Interviewer: We have a 68-residue minibinder and its target, phosphoglycolate phosphatase from Prevotellaceae.

The target is: MKTRIVILDFDGTLGDSQTLITRTMRETLQRVGLPEKTEEECAKTIGLPLKQCFLALMDMTDEMAEKCTSAYREIFERNNIHGAVPAFPGVIKTIKKLHDDGLTVTIASSRGHHSLAAFVEELHLEPYISLILGADDVEKAKPNAEPVLKTLHHFGLQPAEALVVGDTAFDILMGRNAGTKTCGVTYGNGSKEDLQAALADYIIDEFAEIEQCLE

The starting design is: MSREERDRERAKAFAEELSRRLDAKELFRAMLAVFQKGEELEAKGDEDAFFYQAATATMYKLYREMNE

This is the structural model for those sequences.
């Protein structure tokens, strides 16, 4: 079925946020009194959801892992200032082209709605992004299908008309759980191996290649 | 040893056993199932969620080592 909507993740797909994420993880460890970890050690965990990132960094209790998650979210909001997250190469141009070619372009992300809206405004992409769903816009987060199904319901579109695009296995699983086509990008936080193991329909090395995944 | 320490150690042993039996793709898919179980249990407030969450983290580490 012809693709009519692309549903895009943000972190590691549109925005090169790895430095922001690893810095925030390291500040979290310091704030809660845990041993220091390097940027590289933190970066190796980012393919996981947030709580599991901390559990992969070191042994800790469930209570401490939850404390890390909460502290991370507070610190992230302070660190996520204007210009903190550059767009990956080709993102801005490609989003505009997809829109101008008649596709609906949307964002579904674990990041908060206001943060996503600020990024879109910073890059002057408001006319090209038709819907933003952040973590606070849904009850069930990735890899649950809800963010995708809510987006499709808004536009009256079928899962078979959608391409979900992300950089981690959890993005791919979210799209698959919704019954959409899926595209993994290799330049983000997850590995190509992660995307292959999650059974992505397409795997691309540059964002602009998404134009080759629409049919 | 607390329950959580015991669960963490059991989760490591579980992940290690699976890494010996499964190839990288199989281990990754098993990890996704383990992750989903942990999320189901956490939504119910079930304390067993921690075992699955710790197992997920360890399985991912072992999976990454297989693919280095």
């Amino acid at each position: 079925m012809k693709t009519r909507i692309v549903i895009l993740d943000f972190d590691g797909t549109l925005g090169d946020s790895q430095t922001l994420i690893t810095r925030t993880m390291r500040e979290t460890l310091q704030r809660v009194g845990l041993p220091e970890k390097t940027e590289e050690e933190c970066a190796k965990t980012i393919g996981l959801p947030l709580k599991q990132c901390f559990l992969a960094l070191m042994d800790m209790t469930d209570e401490m892992a939850e404390k890390c998650t909460s502290a991370y979210r507070e610190i992230f909001e302070r660190n996520n200032i204007h210009g903190a997250v550059p767009a990956f190469p080709g993102v801005i141009k490609t989003i505009k082209k997809l829109h101008d070619d008649g596709l609906t372009v949307t964002i579904a992300s674990s990041r908060g709605h206001h943060s996503l809206a600020a990024f879109v405004e910073e890059l002057h992409l408001e006319p090209y992004i038709s819907l933003i769903l952040g973590a606070d816009d849904v009850e069930k987060a990735k890899p649950n299908a809800e963010p995708v199904l809510k987006t499709l319901h808004h536009f009256g579109l079928q899962p078979a008309e959608a391409l979900v695009v992300g950089d981690t296995a959890f993005d791919i699983l979210m799209g698959r759980n919704a019954g959409t086509k899926t595209c993994g990008v290799t330049y983000g936080n997850g590995s190509k191996e992660d995307l292959q193991a999650a059974l992505a329909d397409y795997i691309i090395d540059e964002f602009a290649e998404i134009e080759q995944c629409l049919e | 040893m607390s329950r959580e320490e015991r669960d963490r150690e059991r989760a490591k042993a579980f992940a290690e056993e699976l890494s010996r039996r499964l190839d990288a793709k199989e281990l990754f898919r098993a990890m996704l199932a383990v992750f989903q179980k942990g999320e189901e249990l956490e939504a119910k407030g079930d304390e067993d969620a921690f075992f699955y969450q710790a197992a997920t983290a360890t399985m991912y580490k072992l999976y990454r080592e297989m693919n280095e």

How does it sit?

Designer: Helix 1 lies beside target D59 and D62. Helix 2 sets F28, L32 and F35 against a surface including target P49, F170 and A197. Helix 3 runs from target L55 past L48 to D194. All structures and outcomes here are predictions, with no binding measurements behind them.

Interviewer: Take E39K+R64V. Binder E39 grazes target Q52, and R64 hydrogen-bonds to target K44's backbone. Improvement or regression?

Designer: A large predicted regression. The mutant has no reliable placement. Valine cannot form that side-chain bond, which may matter, but either mutation could be responsible.

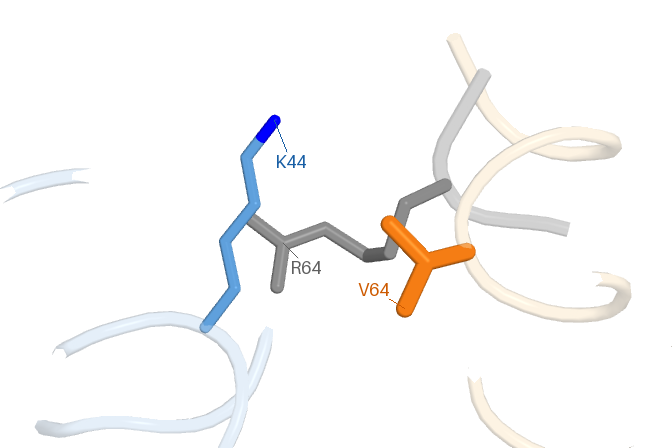
R64V near target K44, with the old side chain gray, the new one orange and target residues blue. Only one of the repeated predictions is pictured each time, with dashes for its possible hydrogen bonds; the text goes by what most predictions agree on, which may be fewer bonds.

Interviewer: Binder E4 sits near target D62, another acid. Does E4D gain or lose affinity?

Designer: It gains predicted affinity and becomes the current lead. D4 rests against target T61 and hydrogen-bonds to D62's backbone, although binder Y63 loses its backbone bond to target E193. The charge is unchanged, so the shorter reach probably makes the difference.

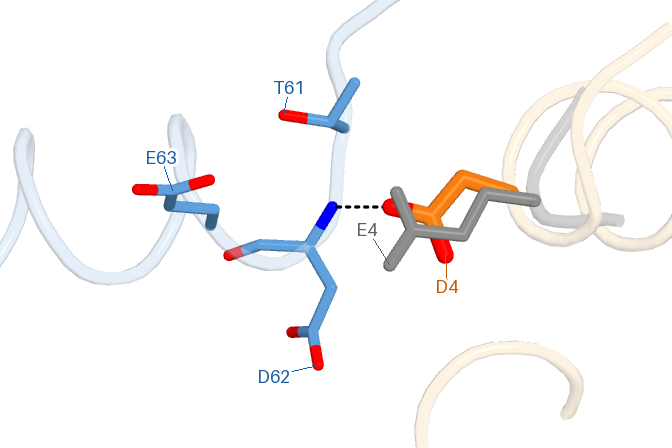
E4D with target T61, D62 and E63.

Interviewer: Would D4Y, replacing that backbone-bonding aspartate, be a step backward?

Designer: Yes, predicted binding worsens sharply. Tyrosine touches target D62 without the bond, and binder R8 loses its own to target M60's backbone. Binder Y63 regains target E193, apparently too little compensation for a poorly suited ring.

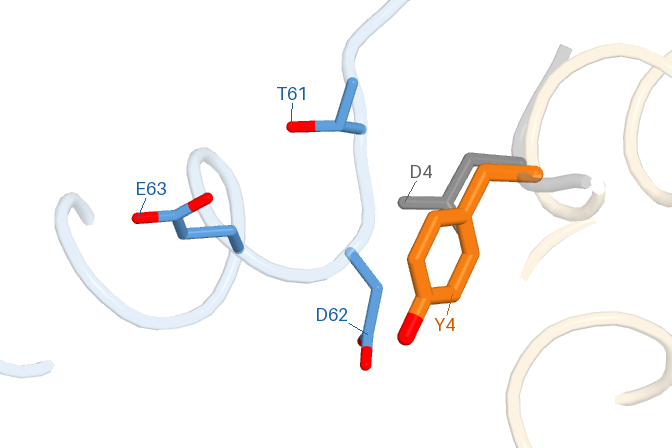
D4Y with target T61, D62 and E63.

Interviewer: Binder R8 contacts target D59 and M60's backbone, while binder T56 meets target Q52. Does R8Q+T56R leave affinity intact?

Designer: No, predicted affinity drops steeply, and the pose becomes uncertain. Arginine may be too large for threonine's space, but the mutations aren't separated.

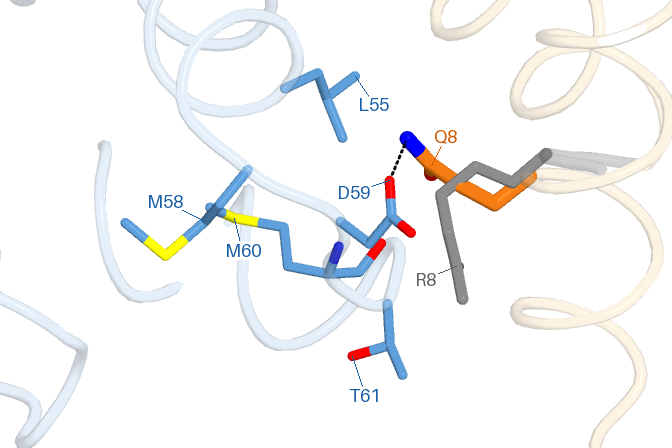
R8Q with target L55, D59 and M60.

Interviewer: Binder F35 lies against target P49, Q52, P143 and F170, and binder Y63 hydrogen-bonds to target D194. Does F35T+Y63F bind more tightly than the current lead?

Designer: No, less tightly, by prediction. T35 keeps only target P49 and F170, while F63 touches target E193 and D194 without bonding. Lost ring surface and a missing hydroxyl could both contribute, despite a new bond from binder E39 to target Q52.

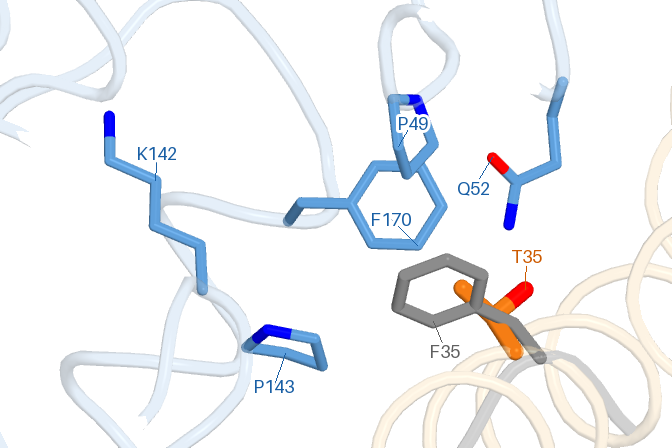
F35T with target P49, Q52, P143 and F170.

Interviewer: Binder L32 touches target F170 and L173, and E39 still skims target Q52. Does L32M+E39R compromise recognition?

Designer: Yes, predicted recognition suffers. Yet M32 adds target P143, and R39 bonds to target K142's backbone. The contacts don't explain this loss.

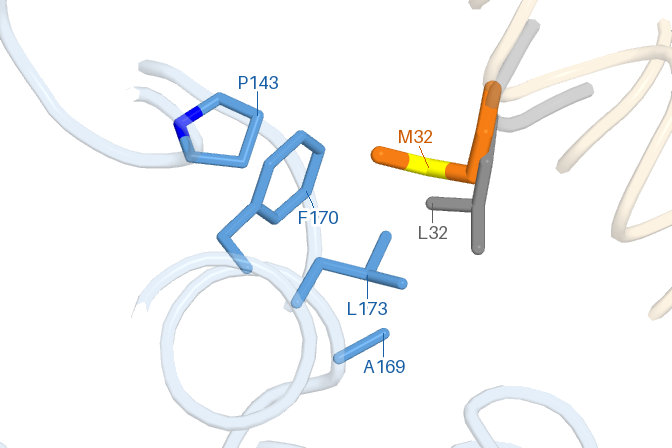
L32M with target P143, F170 and L173.

Interviewer: What about Q36N+Y63Q? Binder Q36 leans on target L173, and Y63 bonds to target D194's side chain and backbone. Better or worse?

Designer: Neither; it is predicted to perform on par, so the current lead stays. N36 just brushes target P143, and Q63 still bonds to target D194. That suggests a polar group can stand in for the ring.

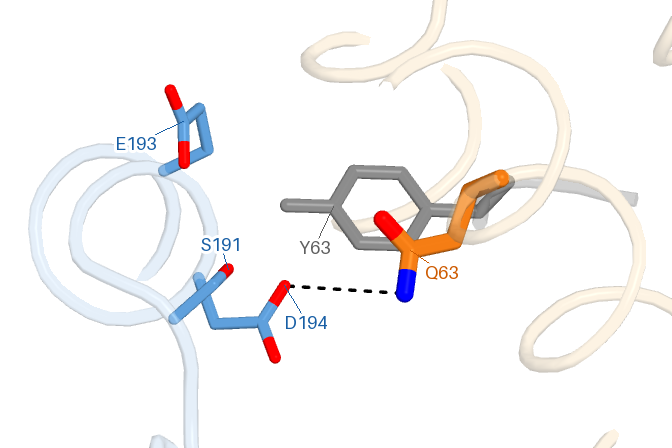
Y63Q with target S191, E193 and D194.

Interviewer: Binder D4 holds target T61 and D62, and binder Y60 covers target G47 and L48. Does D4H+Y60T gain or lose affinity?

Designer: It loses heavily in the prediction, with no dependable pose. Histidine may fit poorly, as tyrosine seemed to at position 4, and threonine offers far less covering surface than Y60.

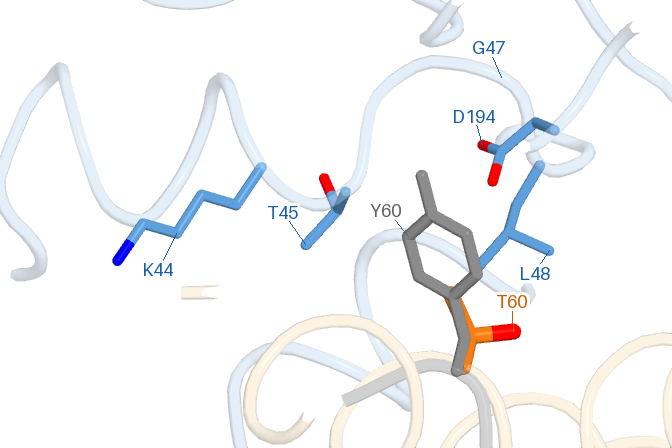
Y60T with target G47, L48 and D194.

Interviewer: Would F35Y+Q53D be a step backward? Binder F35 spans target P49, Q52, P143 and F170, and binder Q53 hydrogen-bonds to target K51.

Designer: No, a predicted step forward, and it becomes the current lead. Y35 keeps the ring's contacts. D53 forms a salt bridge with target K51 and a hydrogen bond with target Q52, despite acidic D62 nearby. Those interactions plausibly help, though tyrosine may share the credit.

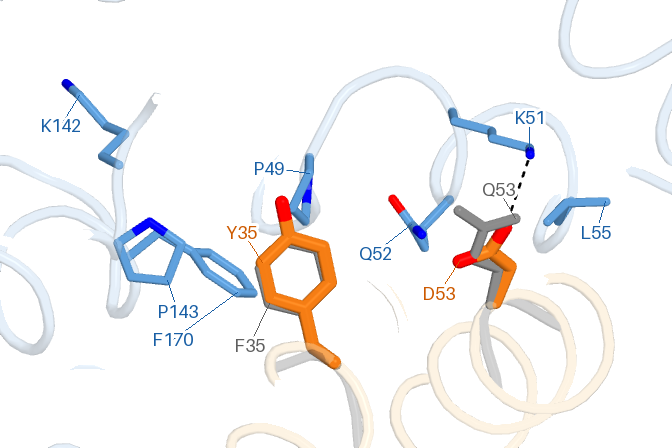
F35Y+Q53D with target P49, K51, Q52, P143 and F170.

Interviewer: Binder R8 now has a salt bridge to target D59 and its bond to M60's backbone. Binder R64 bonds to target K44's backbone. Does affinity survive R8F+R64Q?

Designer: Predicted affinity actually increases, making this the current lead. F8 lies against target L55 and D59, Q64 preserves the K44 bond, and binder K61 gains one to target A56's backbone. Covering the leucine may outweigh the lost polar interactions, though neither mutation is tested alone.

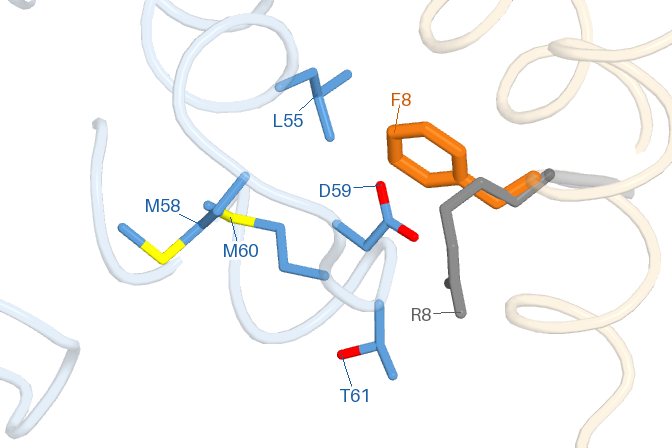
R8F with target L55, D59 and M60.

Interviewer: Binder M31 only skirts target L48 and F170, while binder F50 sits against target L55, T61 and D62. Does M31A+F50V bind more tightly?

Designer: No, much less tightly in the prediction, and its position is unresolved. Both side chains shrink, possibly leaving gaps at the interface or between the binder's helices.

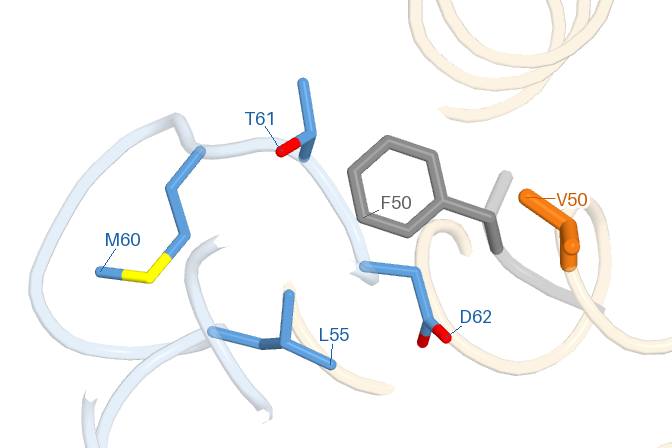
F50V with target L55, T61 and D62.

Interviewer: Binder F28 touches target A169, D194 and A197, and binder D53 engages target K51 and Q52. Does F28L+D53L compromise recognition?

Designer: No, predicted recognition is about the same, and we keep the current lead. L28 loses target A169, and L53 makes only glancing contacts. But binder L32 picks up A169, and binder E42 pairs with target K51, so neighbours may compensate. D53's salt bridge looks dispensable here.

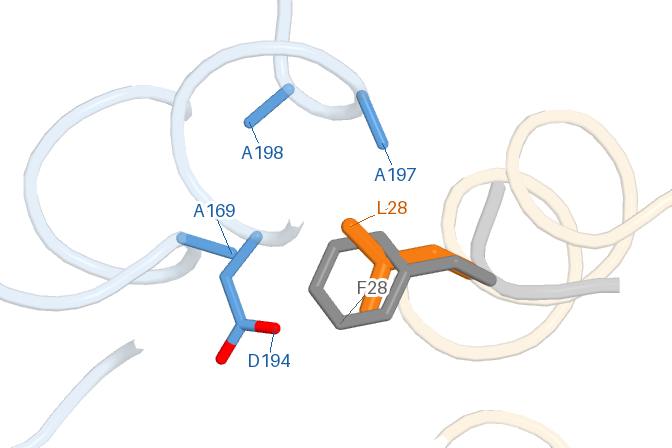
F28L with target A169, D194 and A197.

Interviewer: Binder E9 is near the like-charged target D59, and binder A57 nestles against target Q52, L55 and A56. Is E9K+A57Q an improvement or a regression?

Designer: A severe predicted regression, with no trustworthy pose. Lysine ought to suit an acidic neighbour, so I suspect glutamine crowds alanine's space, though that isn't isolated.

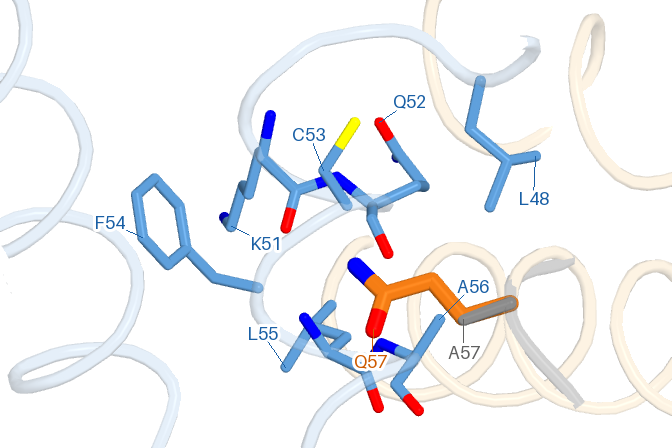
A57Q, with the mutant laid onto the earlier design's pose, near target Q52, L55 and A56.

Interviewer: Binder D4 bonds to target D62's backbone, and D53 pairs with target K51. Does restoring the originals, D4E+D53Q, gain or lose affinity?

Designer: It loses predicted affinity. E4 touches target T61 and D62 without the backbone bond, and Q53 has just a hydrogen bond and packing with K51. Since E4D helped alone and position 53 tolerated leucine in another pairing, position 4 is the likelier cause.

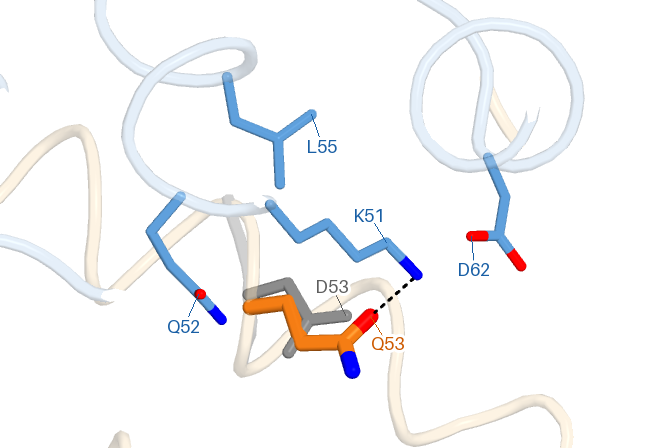
D53Q with target K51, Q52, L55 and D62.

Interviewer: Would D4I+M31Y set us back? Binder D4 contacts target T61 and D62, and M31 lightly meets target L48 and F170.

Designer: Yes, predicted binding falls a long way. I4 touches D62 but cannot hydrogen-bond through its side chain. Y31 reaches L48, while binder F8, R29 and Y35 each lose contact with part of the target, perhaps because the helices shift.

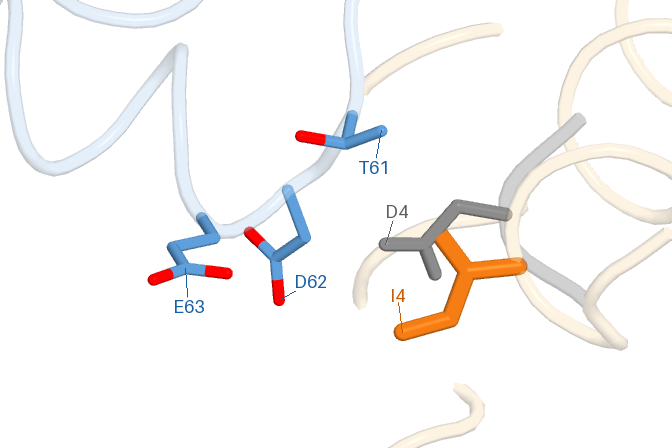
D4I with target T61, D62 and E63.

Interviewer: Binder R29 bonds to target A197's backbone and touches target L199. Binder F50 covers target L55, T61 and D62. Does R29Q+F50M leave affinity intact?

Designer: No, predicted affinity drops. Q29 keeps the bond but loses L199, and M50 retains only D62. Methionine, like valine, may be a poor substitute for a broad ring, though the shorter residue 29 could also cost something.

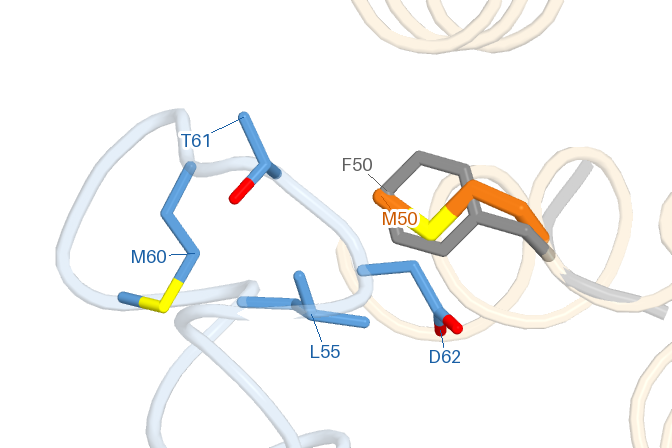
F50M with target L55, T61 and D62.

Interviewer: Which design comes out best overall?

Designer: The one carrying E4D+R8F+F35Y+Q53D+R64Q. It has a confidently modelled interface and is predicted to bind far better than the start.

Its sequence is: MSRDERDFERAKAFAEELSRRLDAKELFRAMLAVYQKGEELEAKGDEDAFFYDAATATMYKLYQEMNE

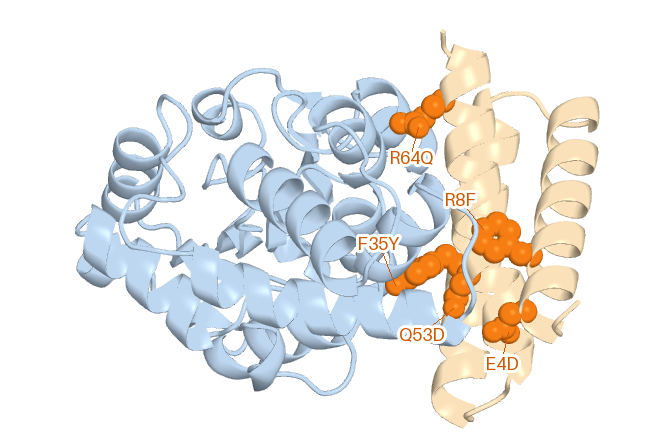
The final complex, with the target pale blue, the binder pale orange and side chains that differ from the start as orange spheres.

Interviewer: What does this target want from a binder?

Designer: The predictions favor aspartate at binder position 4, bonding to target D62's backbone, which is the only preference isolated by single mutations. The paired mutants point to aromatic rings at binder 8 and 50 around target L55, at 35 beside target P49 and F170, and at 60 over target L48. They also favor hydrogen-bonding side chains at binder 63 and 64, for target D194 and K44. Aspartate at binder 53 suits target K51 but seems replaceable, and leucine can serve at 28.

They argue against longer or bulkier residues at binder 4 and, more tentatively, against enlarging 56 or 57, shrinking the rings at 35, 50 and 60, altering M31 or placing a positive charge at 39.